Scientist: A tyrosine, with a phenylalanine beside it, sits on a helix at the site of interest on our target, a protein adenylyltransferase.

The target sequence is MSVQIDIPKEKISEFCKKHGINKLMLFGSVLRSDFSEESDVDILVEFDSESIPTYFELSAMQDELSSILGRKVDLRTPNELSHYFRERVMTEAVVQYHAG

The starting minibinder, 86 residues long, is SLEAFARALQAFFRRFPNIAPRSLHEYARFLERNGVDDDEEPDDEDGRIIKDFLRERGVSKRDFLREFKKLESRMSIEEFDRLVQQ

Predicted structure:
């Protein structure tokens, strides 16, 4: 397993606490050697059940993460993934933040 | 009405069940960036399908964006997805 970018742990932790995120994970090409300067960073988040955002709020979080990482972020939730794809992604994803 | 708009979205997803609700939000973002009077095509296939569906139903880009923003601002992503995929 090889995350291809440096993750600013303190900023990510602050971001997750601020937005009620229980778990933040990387998936997709950012975990592979073919990741490039032009690649988006695929991020999967699980929200606390009392903190589920609107789509507008999710879009704003995506922009905020892009700013934190200095790269374009593609922010996803598990329900957004197709049933067949979801299990594979959840198995391969690398956790960067987990509440408690 | 908002209810009639929601029913139109439900009809959309019954017709195109492989398109995720997120694609509607991405189409709304596209409209915000380019303006509702712009004739620019969406970059992606889902956006083009949504555009054609709305045209077929006689829903202007301006009316879509107005009603869609009302609907999505009032509910979480889970509530929205549940509503439109009934």
């Amino acid at each position: 397993m090889s995350v291809q970018i440096d993750i600013p742990k303190e900023k990510i932790s602050e971001f997750c606490k601020k937005h009620g995120i229980n778990k933040l994970m990387l998936f997709g090409s950012v975990l592979r050697s073919d990741f490039s300067e032009e690649s988006d960073v695929d991020i999967l988040v699980e929200f606390d059940s009392e903190s589920i955002p609107t789509y507008f709020e999710l879009s704003a979080m995506q922009d905020e993460l892009s700013s934190i990482l200095g790269r374009k972020v593609d922010l996803r939730t598990p329900n957004e993934l197709s049933h067949y794809f979801r299990e594979r992604v959840m198995t391969e994803a690398v956790v960067q933040y987990h509440a408690g | 009405s908002l209810e009639a708009f929601a029913r139109a979205l439900q009809a959309f997803f019954r017709r195109f069940p492989n398109i995720a609700p997120r694609s509607l939000h991405e189409y709304a973002r596209f409209l915000e960036r380019n303006g509702v009077d712009d004739d620019e095509e969406p970059d992606d296939e889902d956006g083009r399908i949504i555009k054609d569906f709305l045209r077929e139903r006689g829903v202007s880009k301006r009316d879509f964006l107005r009603e869609f923003k009302k609907l999505e601002s009032r509910m979480s992503i889970e509530e929205f997805d549940r509503l439109v995929q009934q």

How are mutations to this binder judged?

Colleague: Every structure and outcome is computed by a prediction model, with nothing measured in a lab. Each round is compared with the running best, initially the starting design.

Scientist: What do Arg29→Leu in helix 2 and Phe80→Lys in helix 5 do?

Colleague: The model finds the pair less likely to bind. Neither this variant nor the start is placed reliably on the target, so contacts cannot explain why.

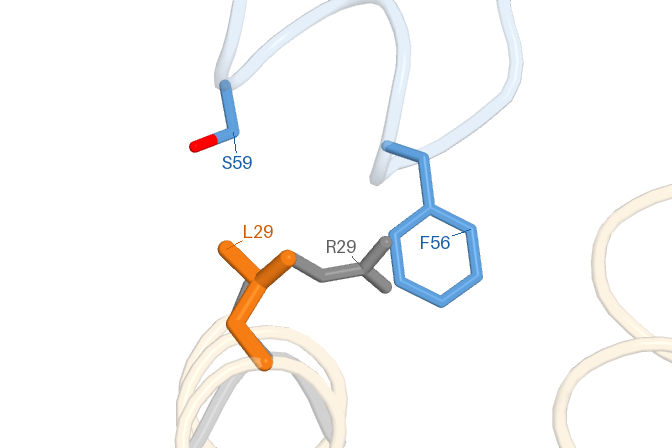
Arg29→Leu near target Phe56 and Ser59, with the old binder overlaid on the new pose, the old side chain gray, the new orange and target residues blue. The close-ups each come from a single predicted structure, whose polar contacts are dashed; the text follows the consensus of the predictions, so the two can differ.

Scientist: And His25→Glu, in helix 2?

Colleague: Binding is again predicted to be less likely. An acid replaces a mostly neutral ring, but there is still no dependable pose to interpret.

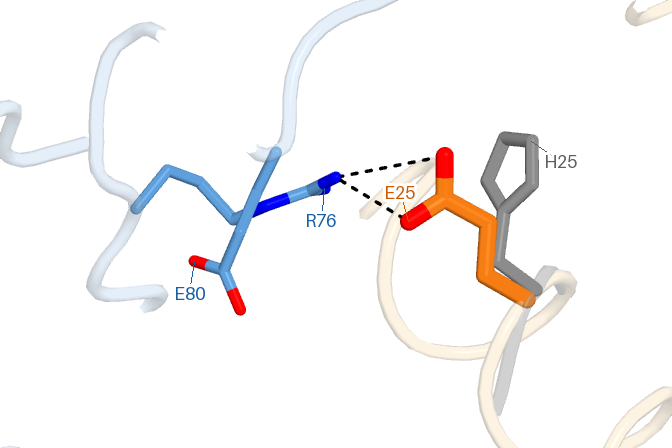
His25→Glu near target Arg76 and Glu80, with the old binder overlaid on the new pose.

Scientist: What about Ser76→Thr, in the loop before helix 5?

Colleague: That is more likely to bind, by the model, and becomes the running best. The binder now has a defined pose, with Thr76 against target Ile52. Threonine's extra methyl plausibly suits that greasy neighbor.

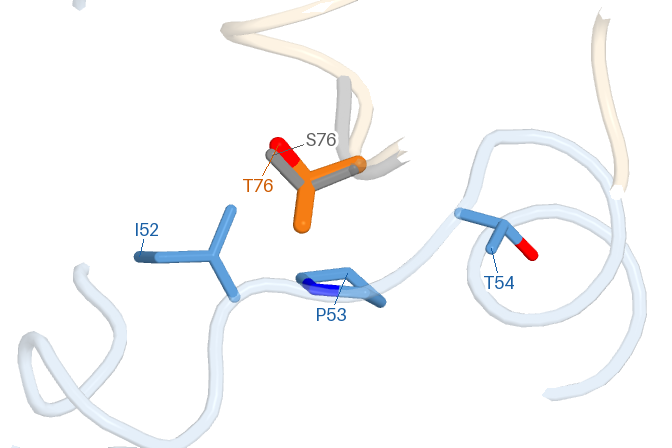
Ser76→Thr beside target Ile52, Pro53 and Thr54.

Scientist: How does Glu78→Tyr, in helix 5, fare?

Colleague: It raises the predicted likelihood of binding and is kept. Glutamate rests only on target Ile52, whereas tyrosine also reaches target Asn79. A broad, uncharged ring probably covers this patch better.

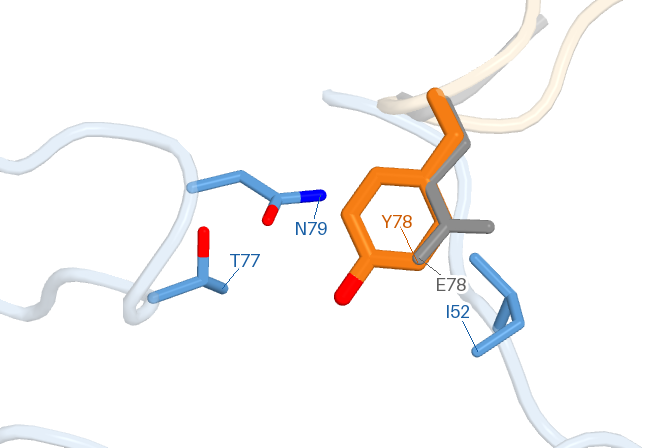
Glu78→Tyr with target Ile52, Thr77 and Asn79.

Scientist: What comes of Pro21→Arg with Arg22→Phe, both in helix 2?

Colleague: The model rates this less likely to bind. Binder Arg22 lies on target Tyr55, forms salt bridges with target Asp74 and Glu80, and hydrogen bonds to the backbone of target Leu75. Phenylalanine trades those for packing on target Leu58 and Ser59 and a backbone hydrogen bond to Glu80. The new Arg21 leans on target Tyr55, which proline only grazes, and on Glu80. Losing the salt bridges may outweigh these gains, though the mutations are not separated.

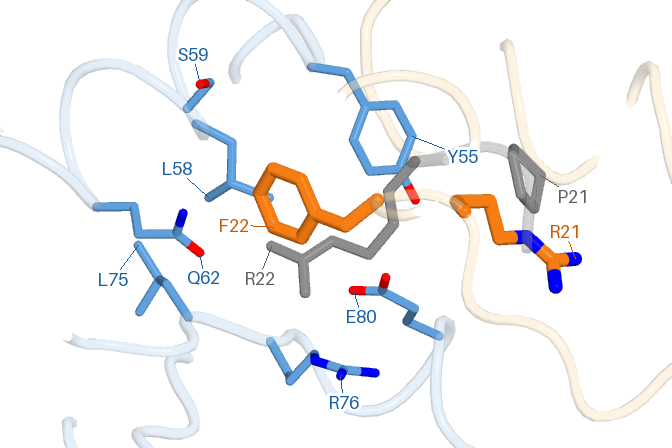
Pro21→Arg and Arg22→Phe among target Tyr55, Leu58, Ser59, Leu75 and Glu80.

Scientist: And Ile77→Ala, at the start of helix 5?

Colleague: Binding becomes far less likely in the model. Isoleucine nestles against target Thr54 and Tyr55 while its backbone hydrogen bonds to that of target Pro53. With alanine, the pose becomes uncertain. Alanine could make the same backbone bond, so side-chain bulk seems necessary to seat this segment.

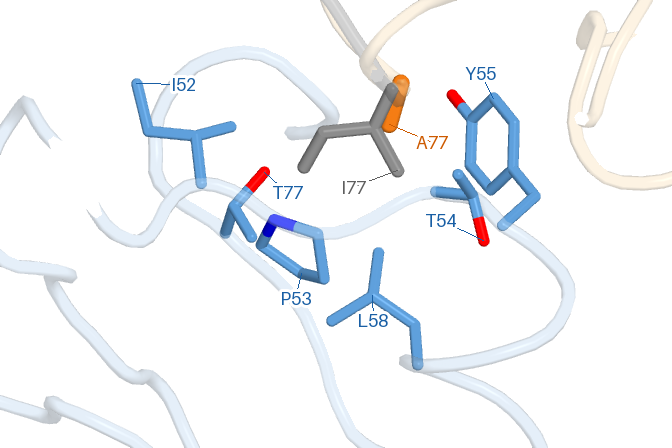
Ile77→Ala with target Pro53, Thr54, Tyr55 and Leu58.

Scientist: What about Arg22→Met together with Thr76→Met?

Colleague: That variant is predicted to be much less likely to bind, and it has no reliable placement. Methionine cannot make Arg22's salt bridges, and it is longer than the threonine lying on target Ile52. Either change could be responsible.

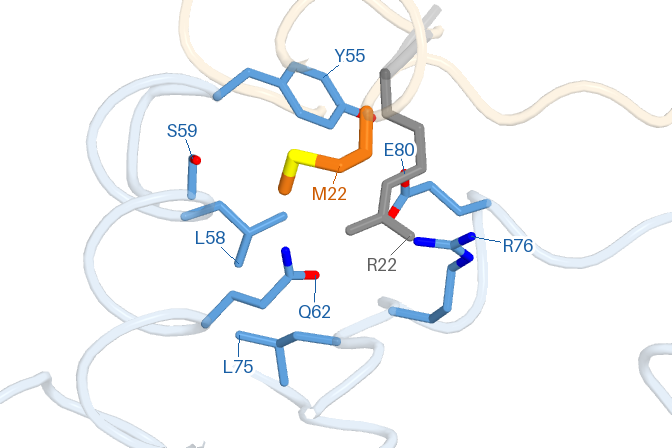
Arg22→Met near target Tyr55, Leu75, Arg76 and Glu80.

Scientist: And Thr76→Ile alone?

Colleague: Far less likely to bind, by the model. Threonine touches target Ile52, but with isoleucine no clear pose remains. Since threonine outranks both serine and isoleucine, this loop may need branching combined with a hydroxyl or small size.

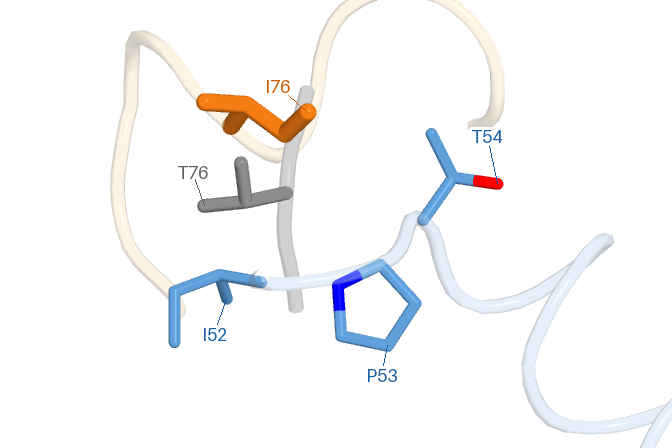
Thr76→Ile near target Ile52, Pro53 and Thr54, with the variant overlaid on the earlier pose.

Scientist: What happens with Glu72→Ala and Ser73→Gly, in helix 4?

Colleague: The model makes binding far more likely, and both join the running best. Alanine touches target Phe56 as glutamate does, while glycine skims target Thr54, like serine, and now Phe56. The clearer gains lie elsewhere: binder Phe68 meets Phe56, and binder Arg29 gains a hydrogen bond to target Ser59 and a salt bridge with target Asp63. Smaller side chains may let the helices settle closer, but neither mutation can take sole credit.

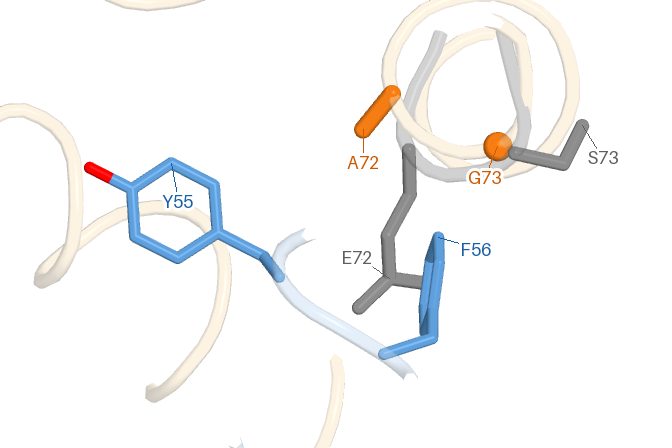
Glu72→Ala and Ser73→Gly beside target Tyr55 and Phe56.

Scientist: How does the round with Arg22→Gln go?

Colleague: The predicted chance of binding falls. Glutamine keeps the contact with target Tyr55 and the bond to target Leu75's backbone, but touches target Glu80 without a salt bridge. Binder Asp81 also stops packing against Tyr55. Positive charge appears useful here, despite target Arg76 nearby.

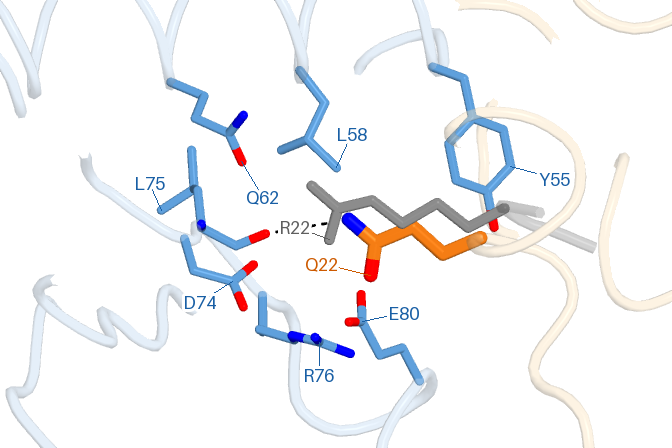
Arg22→Gln with target Tyr55, Asp74, Leu75, Arg76 and Glu80.

Scientist: And Ala72→Trp?

Colleague: It leaves the design much less likely to bind, according to the model. Tryptophan reaches target Tyr55 as well as alanine's partner, Phe56. However, binder His25 loses its packing on both rings, and binder Arg22 leaves Tyr55, though it gains a salt bridge with target Asp74. The bulky indole probably crowds helix 2 off the aromatic pair.

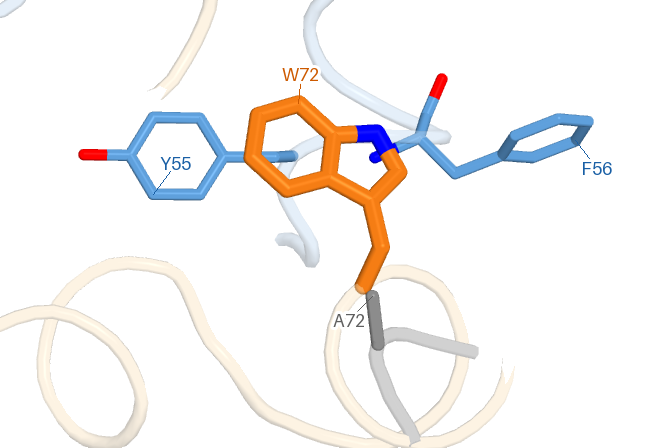
Ala72→Trp beside target Tyr55 and Phe56.

Scientist: What do Tyr78→Leu and Phe80→Val do in helix 5?

Colleague: Together they sharply lower the modelled likelihood of binding. Leucine keeps target Ile52 but loses Asn79, while valine, like phenylalanine, touches target Tyr55. Binder Ile77 and Asp81 lose their packing on target Leu58 and Tyr55, respectively. The rings may help seat the helix, though their shares are unresolved.

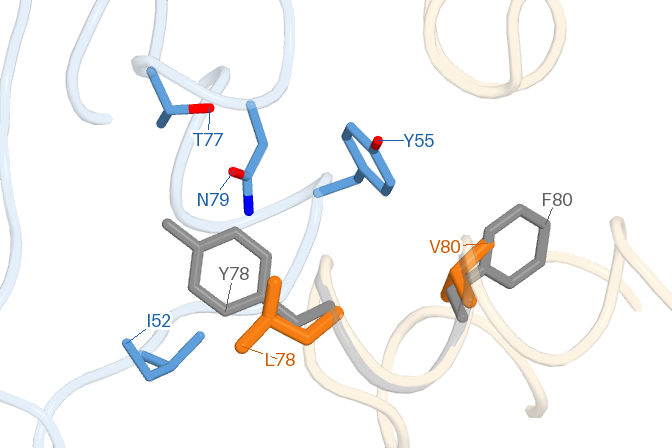
Tyr78→Leu and Phe80→Val with target Ile52, Tyr55, Thr77 and Asn79.

Scientist: And Tyr78→Ser by itself?

Colleague: Less likely to bind, the model says. Serine hardly reaches target Ile52 and misses Asn79, and binder Ile77 loses target Leu58. That supports the idea that tyrosine's ring usefully spans this patch.

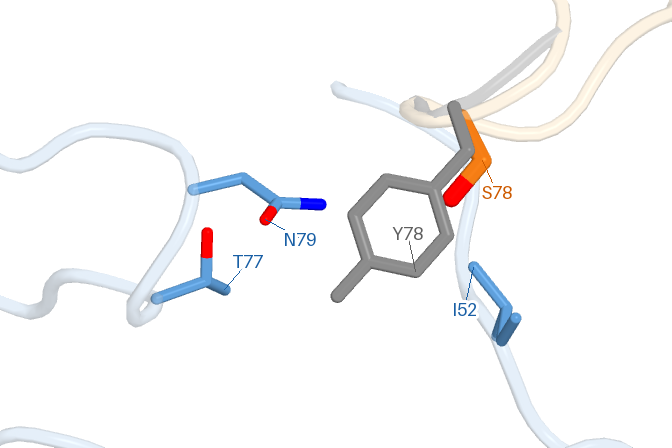
Tyr78→Ser with target Ile52, Thr77 and Asn79.

Scientist: What about Phe68→Tyr, in helix 4?

Colleague: The model judges it more likely to bind, so it enters the running best. Either ring lies against target Phe56, and the added hydroxyl shows no hydrogen bond to the target. Binder His25 gains one to target Tyr55's backbone, and binder Ile77 gains packing on target Pro53, while binder Arg22 and Ala72 leave Tyr55 and Phe56, respectively. The benefit may come from a small repositioning.

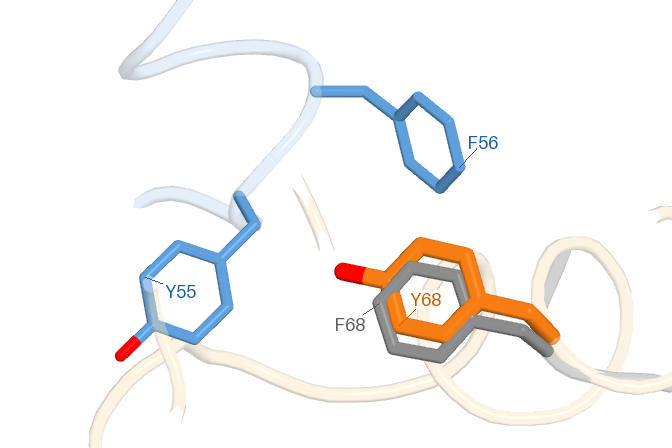
Phe68→Tyr beside target Tyr55 and Phe56.

Scientist: And Tyr68→Trp?

Colleague: The predicted likelihood of binding drops steeply. Tryptophan still meets target Phe56, and binder Ala72 regains that ring, but binder His25 loses its bond to target Tyr55's backbone. The larger ring may disturb the fit, although these contacts hardly explain so large an effect.

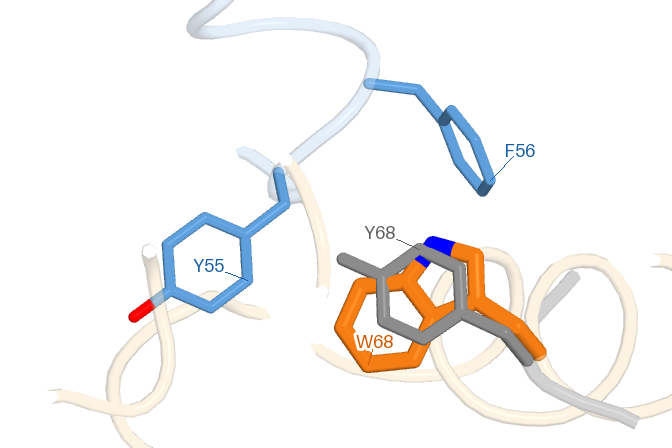
Tyr68→Trp beside target Tyr55 and Phe56.

Scientist: How do Arg22→His and Tyr68→Val fare together?

Colleague: By the model, they make binding less likely. Histidine touches target Arg76 and Glu80 but lacks arginine's salt bridge and its bond to target Leu75. Valine loses target Phe56 and finds no lasting partner. Binder His25 also loses Phe56 and its bond to target Tyr55. Shorter reach at either position could be the cause.

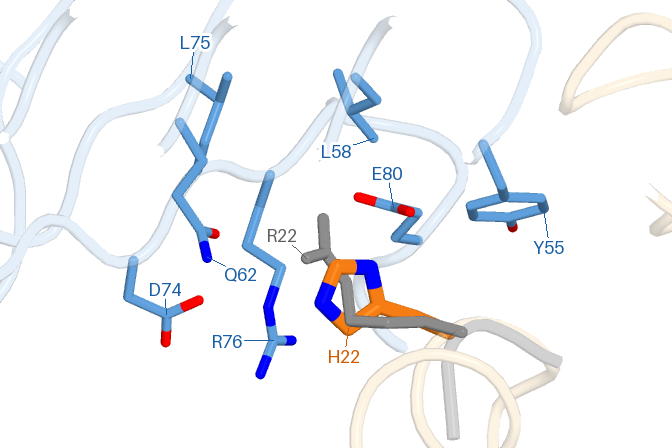
Arg22→His with target Tyr55, Leu75, Arg76 and Glu80.

Scientist: What about Pro21→Phe with Ile77→Phe?

Colleague: This pair comes out less likely to bind in the prediction. Binder position 21 only brushes target Tyr55 either way. Phe77 keeps the backbone bond to target Pro53 and adds target Phe47, Ile52 and Thr77, while losing Thr54. The contacts do not explain the decline, and broader contact is no guarantee of a better design.

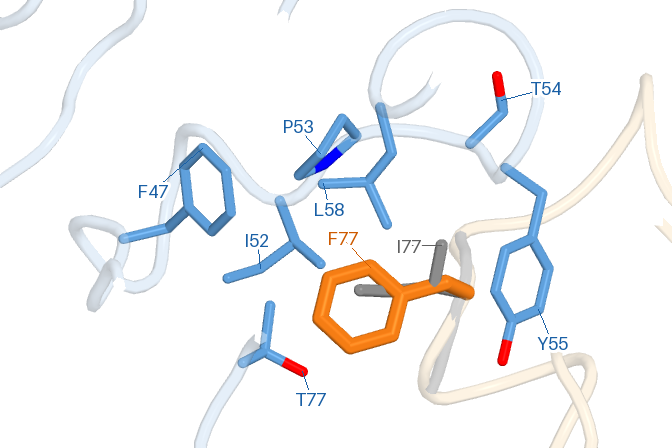
Ile77→Phe among target Phe47, Ile52, Pro53, Tyr55, Leu58 and Thr77.

Scientist: And Arg29→Leu on its own?

Colleague: The model finds it about as likely to bind, so the running best keeps arginine. Leucine only grazes target Ser59, giving up the hydrogen bond there and the salt bridge with target Asp63, and binder Lys69 leaves target Phe56. Those polar links seem to add little, perhaps because water competes for them.

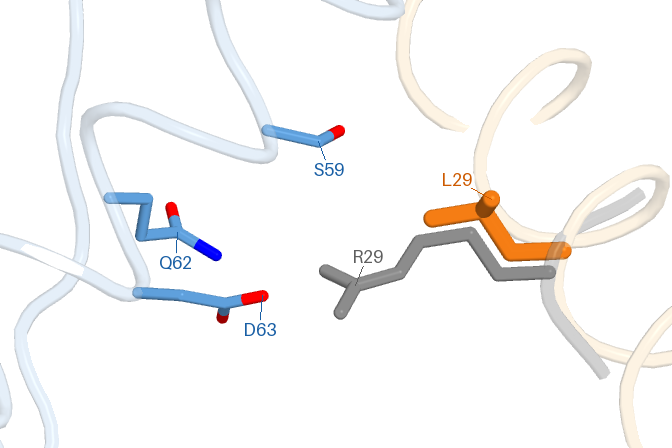
Arg29→Leu with target Ser59, Gln62 and Asp63.

Scientist: Which design is best overall?

Colleague: The one carrying Phe68→Tyr, Glu72→Ala, Ser73→Gly, Ser76→Thr and Glu78→Tyr. The model places it confidently and rates it far more likely to bind than the start.

Its sequence is SLEAFARALQAFFRRFPNIAPRSLHEYARFLERNGVDDDEEPDDEDGRIIKDFLRERGVSKRDFLREYKKLAGRMTIYEFDRLVQQ

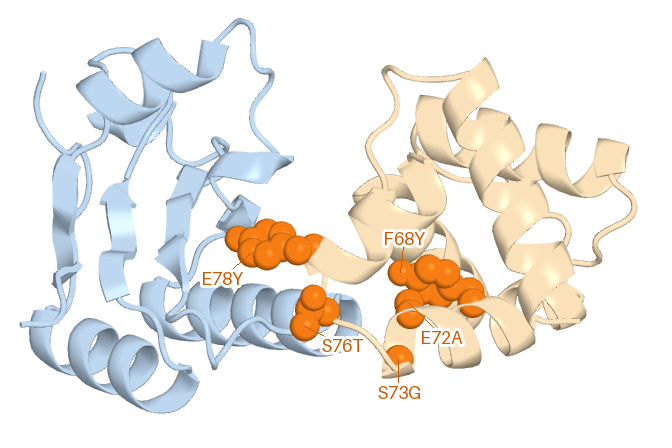
The whole final complex, with the target pale blue, the binder pale orange and side chains that differ from the start as orange spheres.

Scientist: So what does this target want from a binder?

Colleague: The predictions favor a close fit around target Tyr55 and Phe56. Binder His25 touches both rings and bonds to Tyr55's backbone. Binder Ile77, Phe80 and Asp81 surround Tyr55, with Asp81 hydrogen bonding to it, while binder Tyr68 and Lys69 cover Phe56. Tyrosine is the preferred ring at binder position 68, and small residues are favored at 72 and 73, taken together.

Along the target's Ile52 loop, the model prefers a binder with compact threonine at 76, hydrophobic isoleucine at 77, its backbone bonded to target Pro53, and tyrosine at 78 reaching target Asn79. At binder position 22 it favors a long, positive arginine linking target Glu80 and the Leu75 backbone, whereas binder Arg29 tolerates leucine.

The predictions argue against tryptophan at binder position 68 or 72, isoleucine at 76, removing the charge at 22, and trimming 77 or 78 to a small side chain.